# Designing a minibinder against biofilm protein TabA

The target is the biofilm protein TabA from Celerinatantimonas, and the sequence used may be a single domain of it. All structures and binding outcomes here are computational predictions, and none comes from an assay.

Target sequence: MLQGQLSEIALIEPITPTLGKILKSLLASLNADAPVGRYEVQGDKLFYTVSQDRTQPFAERRSECHRNYLDIQVVLSGEECYGYSLEPLEKVTEDLFNQCDLAFGQPRSERFVTLHCGEFIVFAPNCPHRPLIAIDDKPAEVKKAVIKVHRSLLSE

Starting design, a 64-residue minibinder with three helices: SRAANLARAEAMFNEFQEMARNDEESQETMRIIYDLFKKGDIGFSEFMAQYILQAMRYLDKVAQ

Folding the sequences together gives this model.
Amino acid sequence: MLQGQLSEIALIEPITPTLGKILKSLLASLNADAPVGRYEVQGDKLFYTVSQDRTQPFAERRSECHRNYLDIQVVLSGEECYGYSLEPLEKVTEDLFNQCDLAFGQPRSERFVTLHCGEFIVFAPNCPHRPLIAIDDKPAEVKKAVIKVHRSLLSE
Amino acid sequence: SRAANLARAEAMFNEFQEMARNDEESQETMRIIYDLFKKGDIGFSEFMAQYILQAMRYLDKVAQ
Repeated sequence: MLQGQLSEIALIEPITPTLGKILKSLLASLNADAPVGRYEVQGDKLFYTVSQDRTQPFAERRSECHRNYLDIQVVLSGEECYGYSLEPLEKVTEDLFNQCDLAFGQPRSERFVTLHCGEFIVFAPNCPHRPLIAIDDKPAEVKKAVIKVHRSLLSE
Repeated sequence: SRAANLARAEAMFNEFQEMARNDEESQETMRIIYDLFKKGDIGFSEFMAQYILQAMRYLDKVAQ
């Protein structure tokens, strides 16, 4: 699982040049002042959203995965906890892959990470993740960007 | 704000349904996504991402 800080993208670029270039190209846009909205960079192959969202207790969050897109999740203000797994969903409980590239299910060996302002985490295609988990089960506002990278850009 | 996000999602949903008024498949898929958001199963960021994906799929379909 790749996690890092926007201030230190140079540390990840040798490991994953494609993702490093994407993050570097968006640095000026990825901050707490970014307007909420949708931003197209390369059609449906590369785009991002900026949102003001609210975290919820773990019990209210579902684990999900995408088949065709990699997520770069970026916290712009506030905090967000993520559940994730290094293994595919053990059990798919709702399969919407054909409709909207989304499934929900039961993760195996779920791990947790909390991101603070200026931090990002990468979820590869098929990687289970449970976003918008509240710190200490106390809902709070979070401003975040989600960069969607189509898997075809990853095979260069 | 949840109330602000609900209002934005409703406006986006209505805009999509009008754009895709002649394509029941696209309308149904966006309705599924909108319902997931209203139930709290996906956040507003994922709702907006799905809107982009579904809009681009629809526009590609009608360009053929």

The site on TabA is a surface of strands, including Arg38, Phe47, Thr49, Ser51, Tyr69 and Lys148, together with a patch formed by Leu96, Cys100 and Phe104. Binder helix 3 lies across the strands, while helix 2 and the loop after it cover the patch. Helix 1 makes lighter contact.

Each trial is compared with the parent, the best design so far.

## Helix 3 and the loop before it

Trial 1 pairs p.Phe44Val with p.Ser45Met, and the predicted effect on affinity is detrimental. In the parent, Phe44 rests against target Ser51, Ser45 hydrogen-bonds to target Thr49, and both form backbone hydrogen bonds to target Asp53. The variant cannot be placed reliably on TabA. Either the lost ring or the replacement of a small hydroxyl side chain by a long one could be responsible.

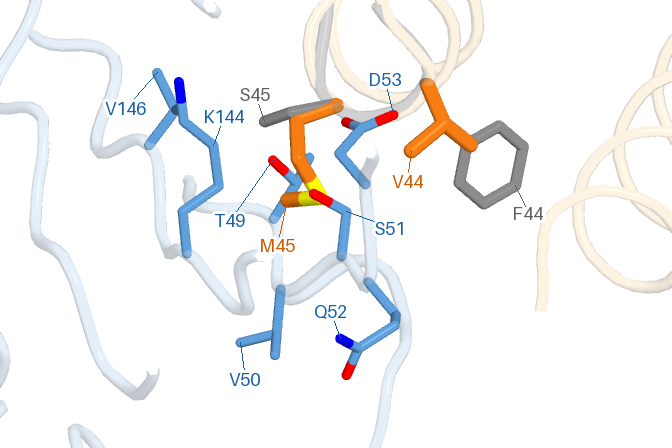
p.Phe44Val and p.Ser45Met laid onto the parent's pose near target Thr49, Ser51 and Asp53, with old side chains gray, new ones orange and target residues blue. Throughout, dashed lines are the polar contacts of just the one model drawn; only those that persist from model to model count as bonds in the text.

In trial 2, p.Ile42Arg with p.Tyr51Asp is likely a large setback for predicted binding. The parent's Ile42 sits against target Phe104, and its Tyr51 against target Arg38. Both packing residues become charged, and no dependable pose emerges. Aspartate might seem a good partner for arginine, but it lacks the broad face of a ring. The two effects cannot be separated.

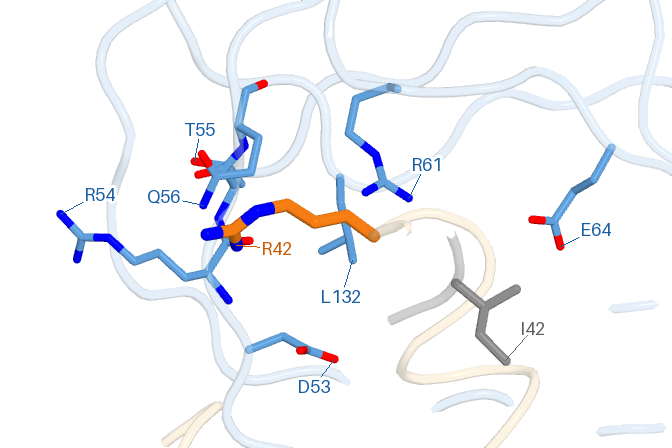
p.Ile42Arg laid onto the parent's pose, with target Asp53, Arg61, Glu64 and Leu132.

With p.Ser1Asn and p.Ala49Trp applied in trial 3, binding is predicted to be greatly reduced. Binder Ser1 only grazes target Gln52 and Glu141, whereas binder Ala49 nestles against target Phe47 and Lys148. The variant's placement is uncertain. A tryptophan too large for alanine's space is the more plausible cause, though it is not tested alone.

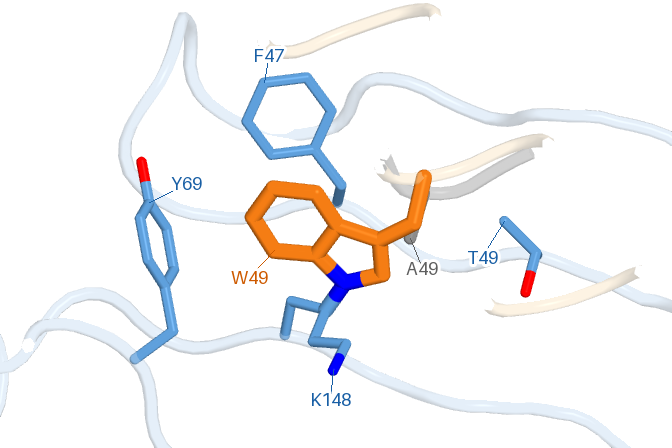
p.Ala49Trp among target Phe47, Thr49, Tyr69 and Lys148.

## The Phe104 patch and the target's backbone

Trial 4 makes p.Leu36Val alone, and the expected effect on affinity is detrimental. Binder Leu36, on helix 2, leans on target Phe104, and with valine there is no convincing pose. Valine is still hydrophobic, but it is shorter and less suited to a helix, so it may fail to reach the ring.

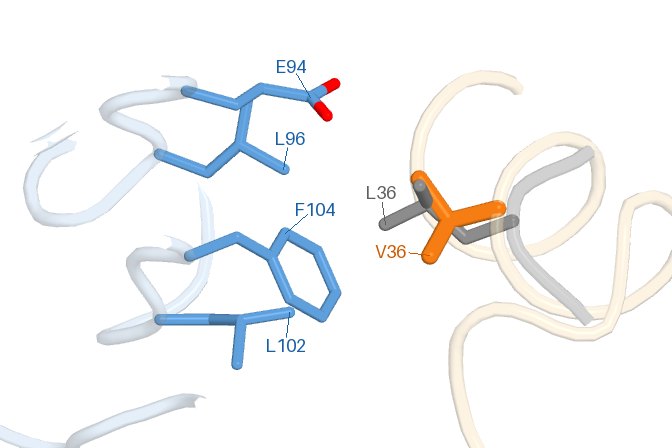
p.Leu36Val beside target Glu94, Leu96, Leu102 and Phe104.

Trial 5, p.Asn5His, is a predicted setback. The parent's Asn5 ties helix 1 to the backbone of target Gln52 with a hydrogen bond, while the variant has no well-defined position. Histidine can also form hydrogen bonds, but its ring may not offer one at the necessary distance and angle.

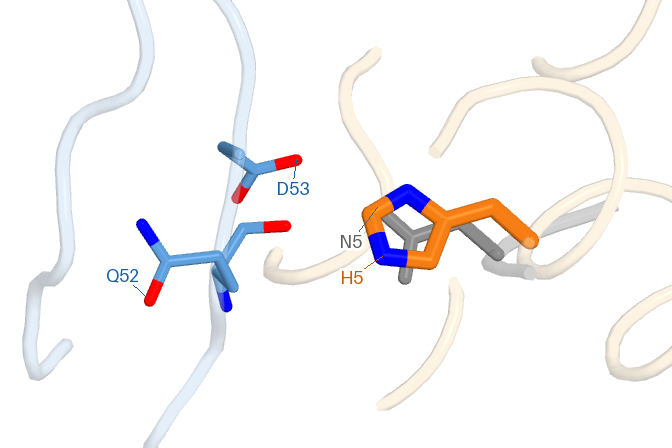
p.Asn5His next to target Gln52 and Asp53.

With p.Gln50Arg applied in trial 6, modelled binding is roughly maintained. Binder Gln50 touches target Cys100 and hydrogen-bonds to its backbone. Arg50 finds no lasting partner, and the binder adopts a different pose, so the tie does not show that arginine fits the original interface. The starting design remains the parent.

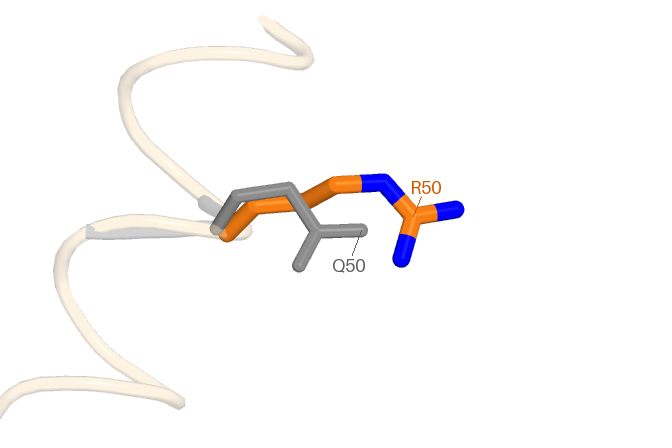
p.Gln50Arg with the parent laid onto the new pose, and no target residue near enough to draw.

## Along helix 3

Trial 7 combines p.Glu24Pro and p.Ile52Phe, with a beneficial effect on predicted affinity. Binder position 24 has no steady contact with TabA before or after. Binder Ile52 lies against target Arg38 and Phe47, and Phe52 keeps both while also reaching target Gly43 and Asp44. Meanwhile, binder Met12 and Met48 lose target Arg38, and binder Met56 loses target Gly43.

The larger ring plausibly covers this surface better, although the proline could contribute through the binder's fold. Both changes are carried forward in the new parent.

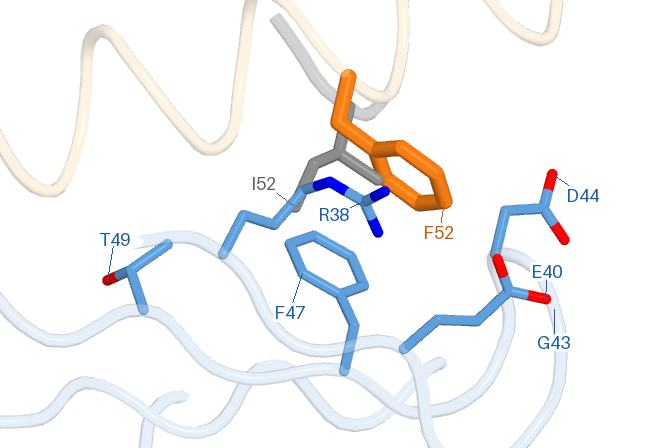
p.Ile52Phe with target Arg38, Gly43, Asp44 and Phe47.

In trial 8, p.Ser45Ala is likely a setback for computed binding. The serine's side-chain hydrogen bond to target Thr49 disappears. Binder Ala45 makes backbone hydrogen bonds to target Thr49 and Asp53 and touches Val146, and binder Phe44 gains contact with target Ser51. These additions apparently do not make up for the hydroxyl in this polar spot.

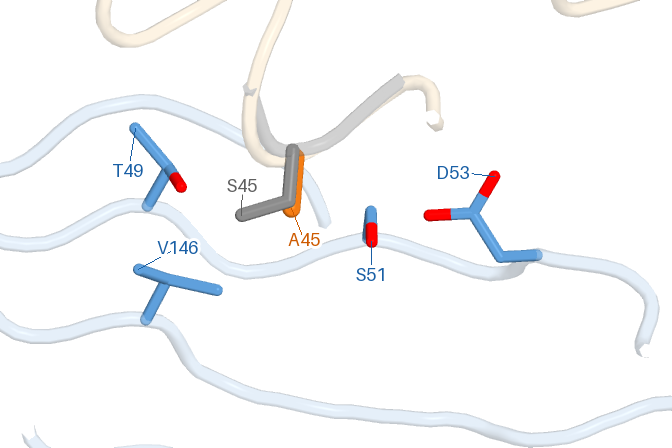
p.Ser45Ala near target Thr49, Ser51, Asp53 and Val146.

With p.Val62Ala applied in trial 9, binding is expected to be reduced. Neither side chain makes steady contact with TabA from this position near the end of helix 3, so the contacts do not explain the result.

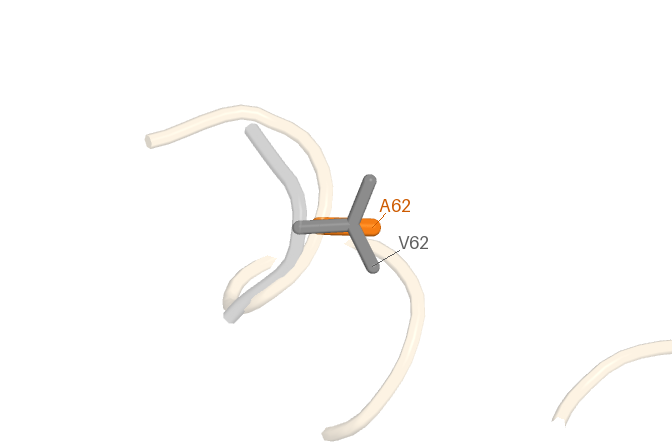
p.Val62Ala, with no target residue close enough to show.

Trial 10 introduces p.Leu53Ala, and the computed effect on affinity is strongly detrimental. Binder Leu53 fits against the aromatic rings of target Phe47 and Tyr69, and the alanine variant has no reliable pose. Cutting leucine back to a methyl group probably leaves a gap in an important hydrophobic contact.

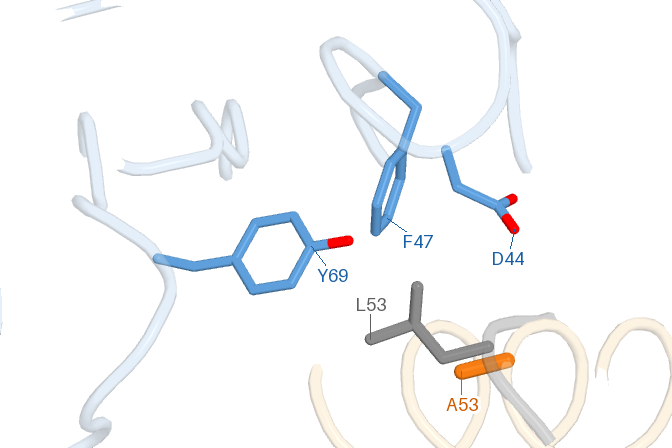
p.Leu53Ala facing target Asp44, Phe47 and Tyr69.

## Helix 2 and the start of helix 3

Trial 11, p.Leu36Gln, is predicted to be a setback. Leucine's contact with target Phe104 is lost, glutamine finds no stable partner, and the binder sits differently. A polar amide seems a poor substitute for a hydrocarbon tip against this ring.

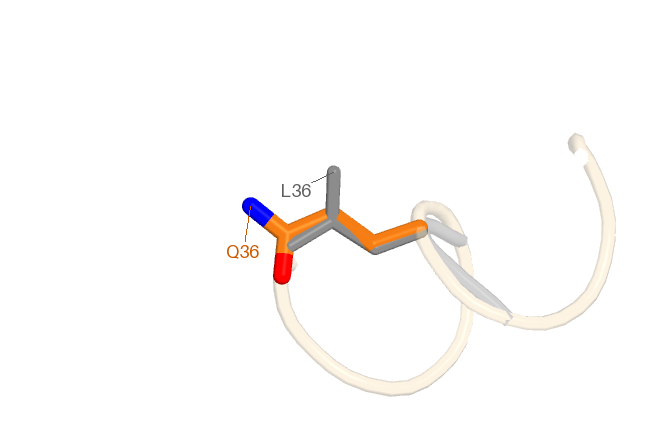
p.Leu36Gln with the parent laid onto the new pose, and no target residue within drawing range.

With p.Gln17Met and p.Ser45Ala applied in trial 12, predicted binding is reduced. Binder position 17, on helix 1, has no consistent target contact in either form. Ala45 again trades the side-chain bond to target Thr49 for backbone bonds and contact with target Val146, and binder Phe44 again meets target Ser51. Since p.Ser45Ala alone is unfavorable in trial 8, it probably explains this loss, and the methionine does not rescue it.

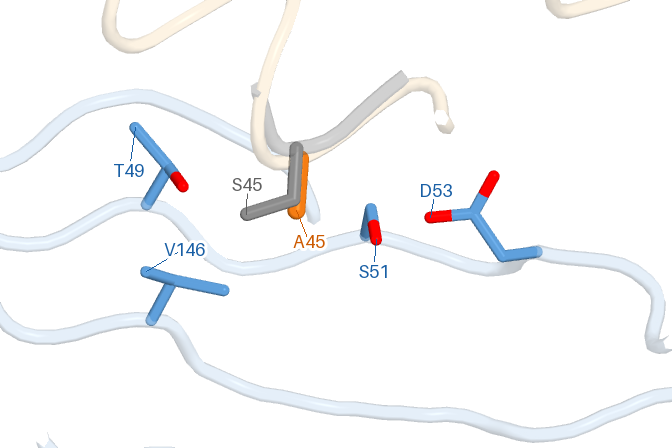
p.Ser45Ala in the double variant, with target Thr49, Ser51, Asp53 and Val146.

Trial 13 joins p.Ser45Gln to p.Met48Tyr, and the modelled effect on affinity is severely detrimental. In the parent, Ser45 bonds to target Thr49, and Met48 lies over target Gly37, Thr49 and Ser51. The variant yields no trustworthy pose. Enlarging two residues a helical turn apart may push helix 3 off the strands, but neither change can be blamed individually.

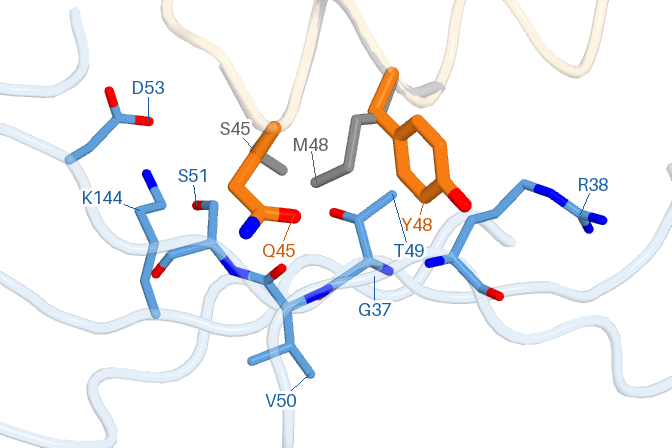
p.Ser45Gln and p.Met48Tyr laid onto the parent's pose near target Gly37, Arg38, Thr49, Ser51 and Asp53.

## Around the edges of the site

In trial 14, p.Asn5Arg with p.Phe52Ile is likely a setback for predicted affinity. Binder Arg5 keeps the hydrogen bond to the backbone of target Gln52, and adds contact with target Asp53 and a salt bridge to Glu141. Binder Ile52 retains target Arg38 and Phe47 but gives up Gly43 and Asp44.

Elsewhere, binder Met12 and Met48 regain target Arg38, and binder Met56 meets target Glu40. Binder Met48 loses target Gly37, and binder Ala49 loses target Phe47. Together with trial 7, this suggests that phenylalanine suits position 52 better, although neither trial isolates it.

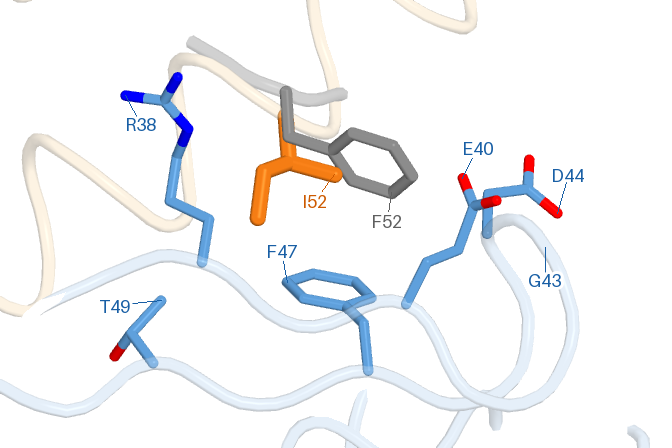
p.Phe52Ile with target Arg38, Glu40, Gly43, Asp44 and Phe47.

With p.Leu36Ala applied in trial 15, binding is predicted to fall sharply. The parent's leucine reaches target Phe104, whereas the variant has no clear placement. Valine, glutamine and alanine all fare worse than leucine here, which suggests that the position needs both length and a nonpolar tip.

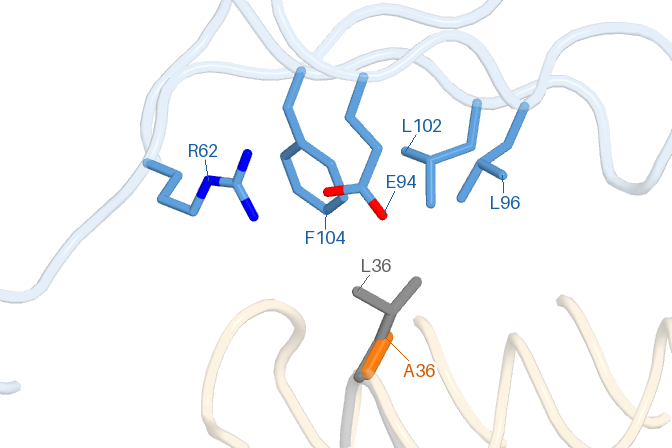
p.Leu36Ala beside target Arg62, Leu96, Leu102 and Phe104.

Trial 16 makes p.Leu59Arg, and the predicted effect on affinity is strongly beneficial. Binder Leu59, toward the end of helix 3, has no steady target contact, but Arg59 forms a salt bridge with target Glu40. Binder Asp41, Phe44 and Met56 also gain contacts with target Phe104, Ser51 and Gly43, respectively. The long, positive side chain probably secures this end of the helix and may help the rest settle. The change is carried forward.

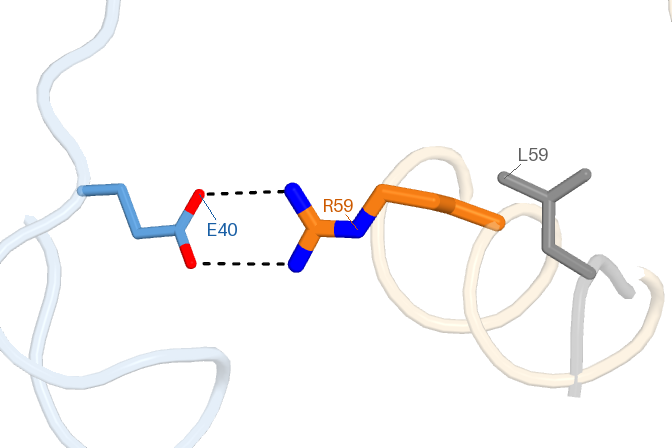
p.Leu59Arg and target Glu40.

## The interface as a whole

The best design overall comes from trial 16 and carries p.Glu24Pro, p.Ile52Phe and p.Leu59Arg. It is predicted to bind far better than the starting design, and its interface is modelled with confidence.

Final sequence: SRAANLARAEAMFNEFQEMARNDPESQETMRIIYDLFKKGDIGFSEFMAQYFLQAMRYRDKVAQ

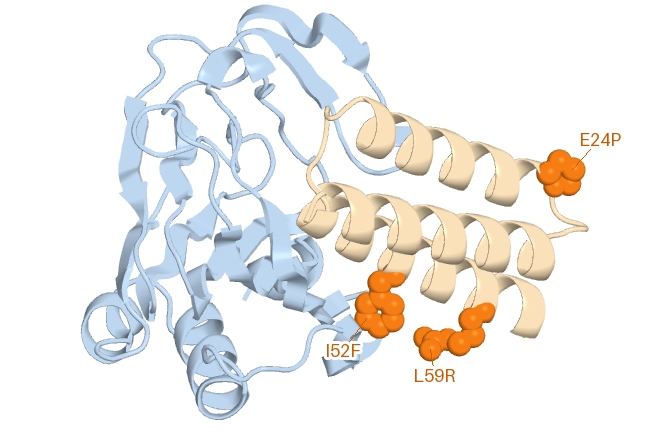
The whole final complex, with TabA pale blue, the binder pale orange and the side chains that differ from the start as orange spheres.

The predictions favor a binder whose helix 3 fits closely against the TabA strands. They call for a sizeable hydrophobic residue at binder position 53, where leucine meets target Phe47 and Tyr69, and probably an aromatic at 52, against target Arg38 and Phe47. Arginine at 59, paired with target Glu40, is the clearest gain from a single change.

Earlier in that helix, serine is preferred at 45, where it hydrogen-bonds to target Thr49 or, in the final model, Asp53. Outside helix 3, the predictions favor leucine at 36 against target Phe104, and asparagine over histidine at 5 for the backbone of target Gln52. Binder Ile42, Phe44, Met48, Ala49 and Tyr51 also seem worth keeping, though that evidence comes only from paired changes.

The predictions disfavor shortening binder Leu36 or Leu53, making position 36 polar and removing the hydroxyl at 45. More tentatively, they disfavor added bulk at 45, 48 or 49 and charge at 42 or 51. A residue without target contacts is not automatically free to change either, since valine fares better than alanine at binder position 62.